Side-chain edits to a minibinder against an IPExxxVDY family protein

The target was an IPExxxVDY family protein from unclassified Bacteroidota, possibly a single domain of it: MKKKVIKLQINTEFKLIGIVSRLSAYKLSWLFNKEINTEFKQTHDLVLKSPGKDKVFVVFESDTNKDVTYRLIENKNDSGTLIRQLSNVDFLLKIDGGFSDKNIEHLIKKMRSIDDIIASLSIDILTLKQKEISLLN

The starting design was a helical minibinder of 70 residues: QSEEERKRAAKKFLENLRELKEIAKEKGLSYRDFERVINIFAQQNPELAARFPGTIKKVLEEYREWIKSQ

Backbone model:
Amino acid sequence: MKKKVIKLQINTEFKLIGIVSRLSAYKLSWLFNKEINTEFKQTHDLVLKSPGKDKVFVVFESDTNKDVTYRLIENKNDSGTLIRQLSNVDFLLKIDGGFSDKNIEHLIKKMRSIDDIIASLSIDILTLKQKEISLLN
Amino acid sequence: QSEEERKRAAKKFLENLRELKEIAKEKGLSYRDFERVINIFAQQNPELAARFPGTIKKVLEEYREWIKSQ
């Protein structure tokens, strides 16, 4: 039997913020639109196929400007955990495009001012496995 | 990485750890929620967390005592 090797092209030039909150993805996306002027709209769910029961994670996407895209990704719910090493993180905010470290610090501080956000922290994608990074594309 | 860069990284790690505690106090986090935050922080800084396990434990214990004093 031939060994099938599938090599995924993984974008590693994004920033990641971990969010701890008891809000639903829907309420969190709405609060971000209200409080930090994002335009989050629900997009396709992230589905992890598995024997017996699929894991389904809600995703919102916002194009606030032409150079930056935000994706709000549910990391935990009753179906499971998307990035298992980040089991303490409820949501992941993926930021694609031209975003400086200073802008990340400002965004984190702004999110921390929202009462229902328990914590927001920068996640170093170099601490993630390649398989985990591929799930976020 | 120079010795000076390693010292700077360790100093920043310890400063961030204490800043997280002060933010947690401002938000009134439960101990369980603070522990979740510290666990995320340690997972994101594994080499430094391995060098300062006693300090991490102390920060958690100081927060528990602070909650009791409220």

The site comprised strand residues of the target, including D90, I118, A119 and L121, together with helical R112 and neighboring loops. From the binder's first helix, L20 rested on target L121 and I23 on R112, while K27 hydrogen-bonded to the backbone of R112, I114 and I117. Binder L29, in the following loop, lay against I118. The binder's second helix presented D33, R36, V37, I40, Q43 and Q44 to a surface running from R22 across N88 and V89 to I123, D124 and T127.

All structures were computed, and every statement about binding is a prediction drawn from a modeled interface rather than a measurement. Each variant was built on and compared with the baseline, the best design up to that point.

1. The variant with I23R and K27L underperformed the starting design in silico by a large margin, and no reliable binding pose emerged. Binder I23 had lain against target R112, so an arginine there would bring like charges together. Leucine at 27 lacked the amino group through which lysine had bonded to the target backbone. Either change could have been responsible, and neither was kept.

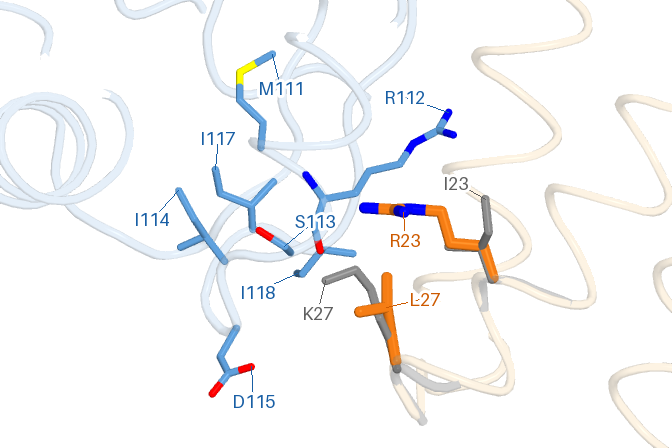
Binder edits K27L and I23R, laid onto the earlier pose near target R112, I114, I117 and I118, with old side chains in gray, new ones in orange and target residues in blue. The close-ups each come from a single predicted structure, whose polar contacts are dashed; only those that persist from model to model count as bonds in the text.

2. R36M was predicted to be strongly deleterious. Binder R36 had formed a salt bridge with target D90, leaned on N88 and hydrogen-bonded to its backbone, despite sitting near the positive charges of R22 and K76. Methionine removed that repulsion but also the polar bonds, and the complex could no longer be modeled with confidence. The bonds were probably worth more than the repulsion cost.

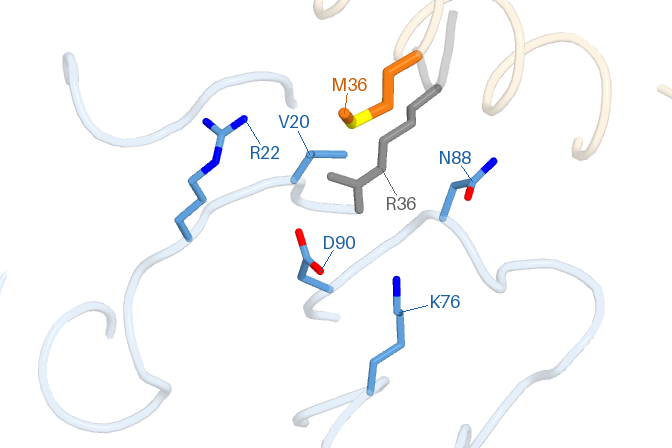
Binder edit R36M beside target R22, K76, N88 and D90.

3. Together, R36Q, N39S and Q43N underperformed in silico, and the binder's placement became uncertain. Glutamine at 36 could donate hydrogen bonds but had no charge to pair with target D90. Binder N39 had only grazed N88, whereas Q43 had reached the backbone of Q85, which a shorter asparagine might miss. Losing the arginine was a plausible cause, though it was not tested alone here.

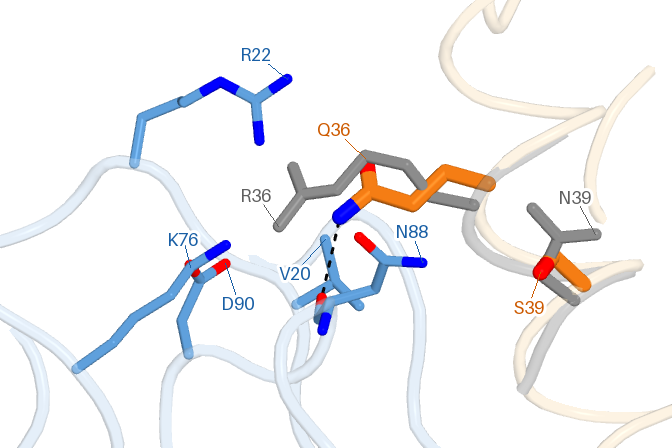
Binder edits R36Q and N39S near target R22, K76, N88 and D90.

4. Combining I23F with R36Q was predicted to be highly deleterious and yielded no dependable pose. The salt bridge to target D90 was again unavailable, and a bulky ring replaced the isoleucine next to R112. Crowding there may have added to the penalty, but the two effects could not be separated.

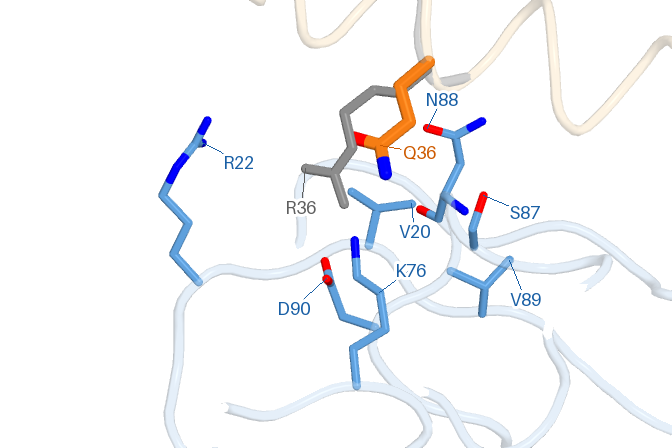
Binder edit R36Q, laid onto the earlier pose among target R22, K76, N88, V89 and D90.

5. A variant carrying L20M and Q43L underperformed the baseline in silico, with no trustworthy model of the complex. Binder L20 had made nonpolar contact with target L121, and methionine offered a more flexible substitute. Leucine at 43 could not reproduce the side-chain hydrogen bond to the Q85 backbone. Which edit mattered more was unresolved.

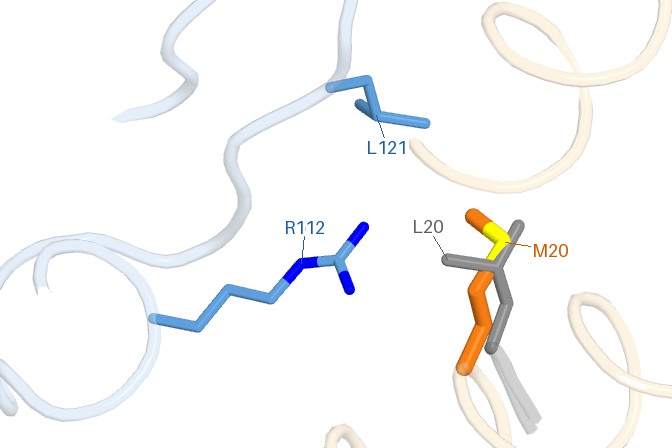
Binder edit L20M with target R112 and L121.

6. I40V was predicted to be strongly deleterious. Binder I40 had nestled against target N88 and V89, and with valine the binder found no well-defined position. Because the edit removed only one carbon, the result suggested that this spot depended on a close nonpolar fit.

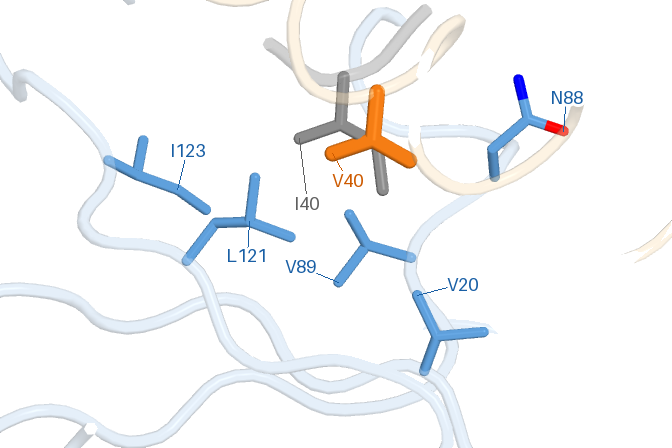
Binder edit I40V facing target V20, N88, V89, L121 and I123.

7. With D33T, the design greatly underperformed in silico and lacked a credible pose. Binder D33 had paired with target R22 and touched I118. Neutral threonine could not form that salt bridge, and its branched side chain is also less suited to a helix. The starting design therefore remained the baseline.

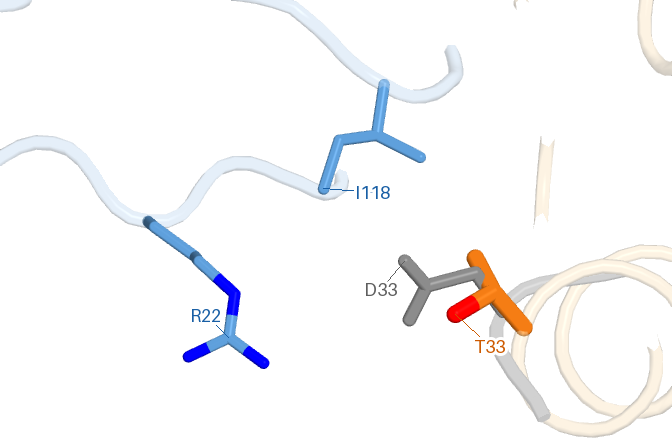
Binder edit D33T next to target R22 and I118.

8. N16E was predicted to be beneficial. The asparagine, on the binder's first helix, had made no lasting contact with the target, whereas the longer, negatively charged glutamate formed a salt bridge with R112. This added charge pair was the likely source of the gain, and the variant became the baseline.

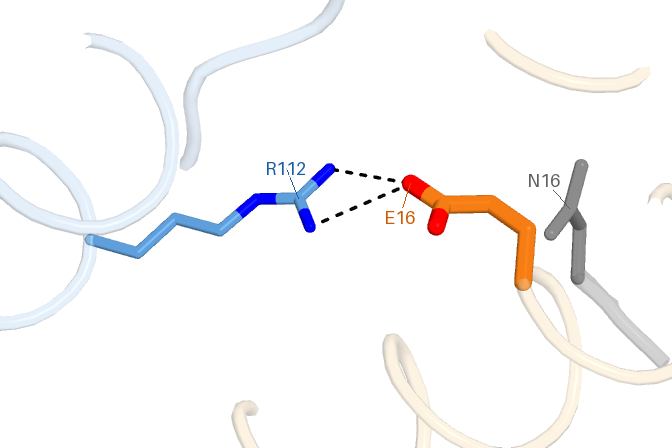
Binder edit N16E and target R112.

9. I23L outperformed the new baseline in silico. Leucine lay against target R112 as isoleucine had, and a salt bridge between binder E19 and R112 was lost, so the contacts did not account for the gain. Leucine's greater preference for helices, or a better fit along the arginine side chain, may have helped. The edit was carried forward.

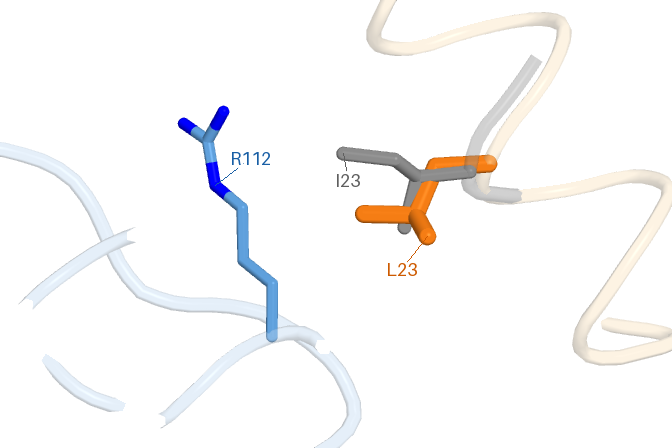
Binder edit I23L alongside target R112.

10. The combination of L23I, D33S and I40L was predicted to be strongly deleterious. Position 23 still touched target R112, but the edit undid the preceding improvement. Serine at 33 lost the salt bridge with R22 and only brushed I118. Leucine at 40 retained contact with V89 and L121 but not with N88. Binder R36 was no longer close to the like charge of R22, which evidently did not compensate. No single edit could be blamed, and all were dropped.

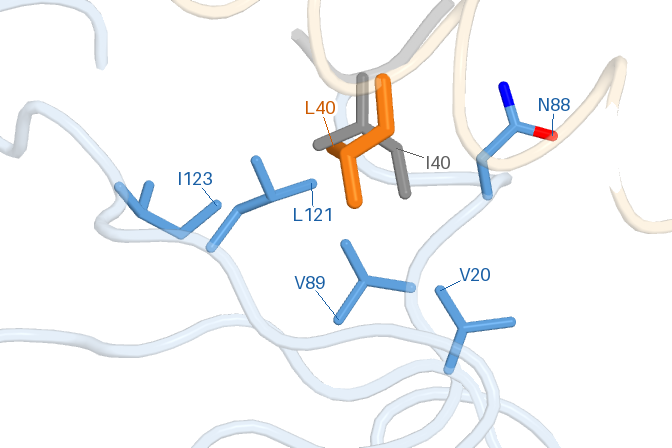
Binder edit I40L among target V20, N88, V89, L121 and I123.

11. The variant with G54E and S69A outperformed the baseline in silico. Both positions lay in the binder's fourth helix, and neither engaged the target consistently before or after, leaving no direct explanation at the interface. Glutamate and alanine favor helices more than glycine and serine do, so a steadier fold was one possibility. Both edits were retained.

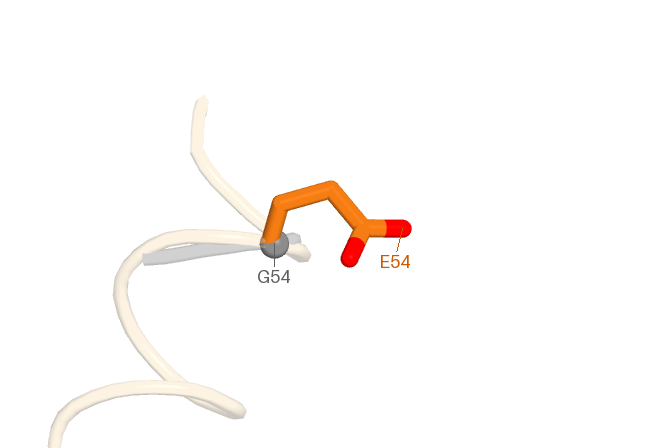
Binder edit G54E, with no target residue close enough to be drawn.

12. R8E, Y31F and N39T were jointly predicted to be beneficial. Binder positions 8 and 31 had no persistent target contact in either form, and threonine at 39 skimmed target N88 much as asparagine had. The hydrogen bond from binder Q43 to the Q85 backbone disappeared, suggesting that it was dispensable in this setting. The contacts did not explain the gain or single out an edit. The whole set entered the baseline.

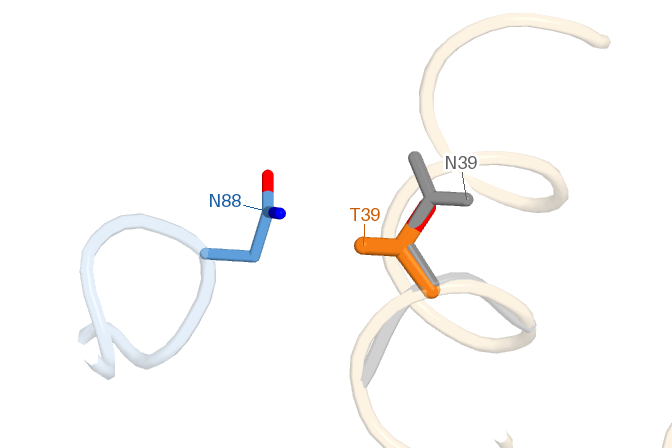
Binder edit N39T near target N88.

13. L29W underperformed in silico by a wide margin. The leucine in the binder's loop had rested on target I118. Tryptophan kept that contact, reached A119 and hydrogen-bonded to the I118 backbone, while binder V37 gained contact with L121. These additions did not explain the loss, although the large ring may have strained the loop or shifted the helices. Leucine was kept.

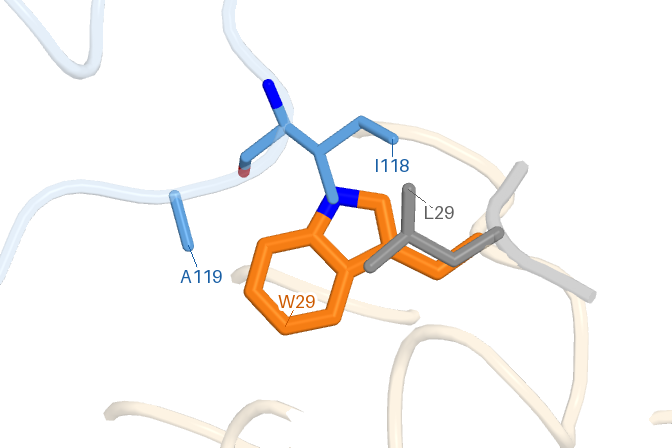
Binder edit L29W against target I118 and A119.

14. K21L was predicted to be neutral. Neither side chain at this first-helix position made regular contact with the target. A salt bridge appeared between binder E19 and target K109 without an appreciable computed benefit, and the baseline was unchanged.

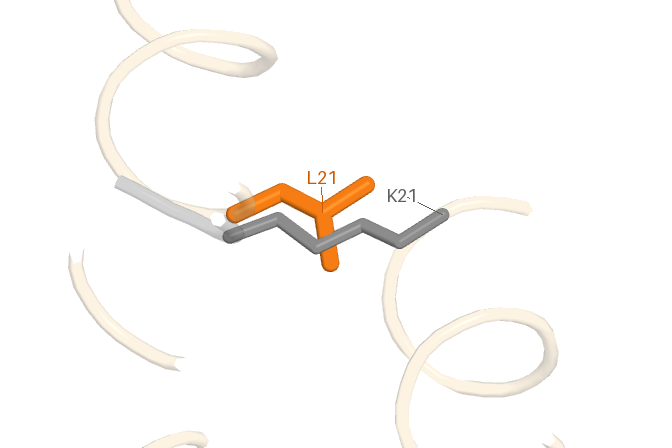
Binder edit K21L, with no target residue near enough to be shown.

15. For K27F, the predicted effect was severely deleterious, and the model did not settle on a convincing pose. Binder K27 had lain along target I118 and donated hydrogen bonds to the backbone of R112, I114 and I117, where the target helix gave way to a loop. Phenylalanine could supply nonpolar surface but no donor for those carbonyl oxygens, which probably explained the loss.

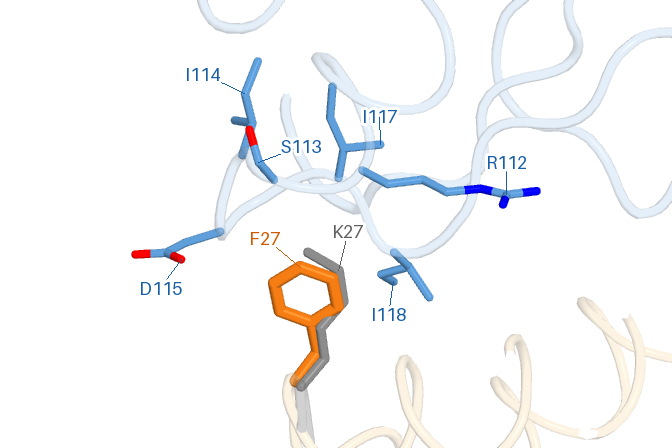
Binder edit K27F near target R112, I114, I117 and I118.

16. K27E fell far short of the baseline in silico and gave no reliable complex. Glutamate was polar, but it placed a negative charge and hydrogen-bond acceptors where the target's carbonyls called for a donor. Taken with the phenylalanine result, and consistent with the earlier leucine variant, this pointed to a need for lysine's positively charged tip. K27 stayed.

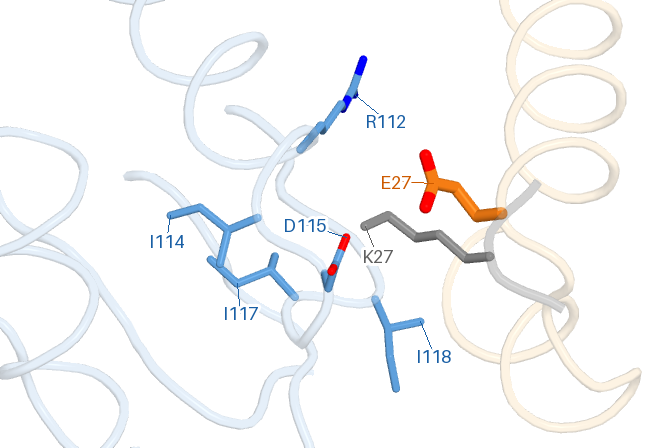
Binder edit K27E facing target R112, I114, D115, I117 and I118.

17. W66F performed about the same as the baseline in silico. Neither aromatic residue, in the binder's fourth helix, held a contact with the target, so the smaller ring appeared to be tolerated. It was not adopted.

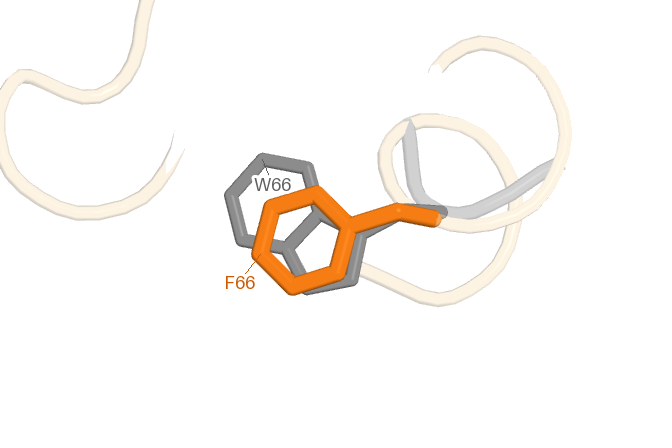
Binder edit W66F, with no target residue within drawing range.

The best design was variant 12, which carried R8E, N16E, I23L, Y31F, N39T, G54E and S69A: QSEEERKEAAKKFLEELRELKELAKEKGLSFRDFERVITIFAQQNPELAARFPETIKKVLEEYREWIKAQ

It greatly outperformed the starting design in silico, and its interface was modeled with confidence.

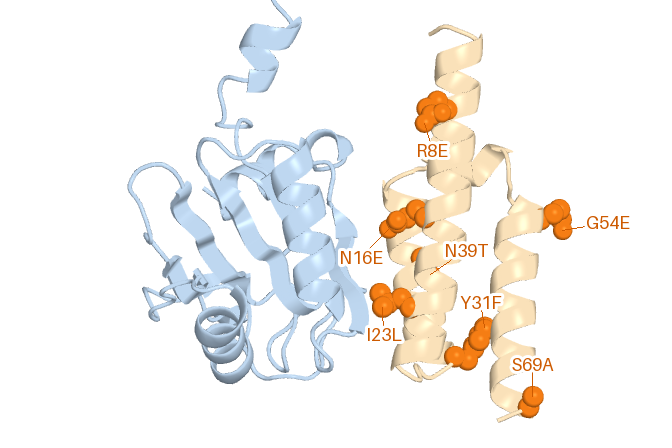
The final complex, with the target in pale blue, the binder in pale orange and side chains that differ from the start as orange spheres.

Overall, the predictions favored a binder that surrounded a nonpolar patch with well-matched polar groups. Binder K27 supplied a charged donor to the target backbone at R112, I114 and I117. Acidic residues at 16 and 33 paired with target R112 and R22, and R36 paired with D90 while bonding to the N88 backbone. Among the nonpolar positions, the models preferred leucine at 23 against R112, leucine at 29 against I118, and isoleucine at 40 against N88, V89 and L121. Binder V37 and F41 covered A119 and L121, respectively, and Q44 met I123 and the D124 backbone, although these positions were never varied. The predictions argued against removing the charge at 27, 33 or 36, shortening the side chain at 40, or placing a bulky ring at 29. Edits away from the target sometimes helped, whereas extra contacts did not by themselves ensure better predicted binding.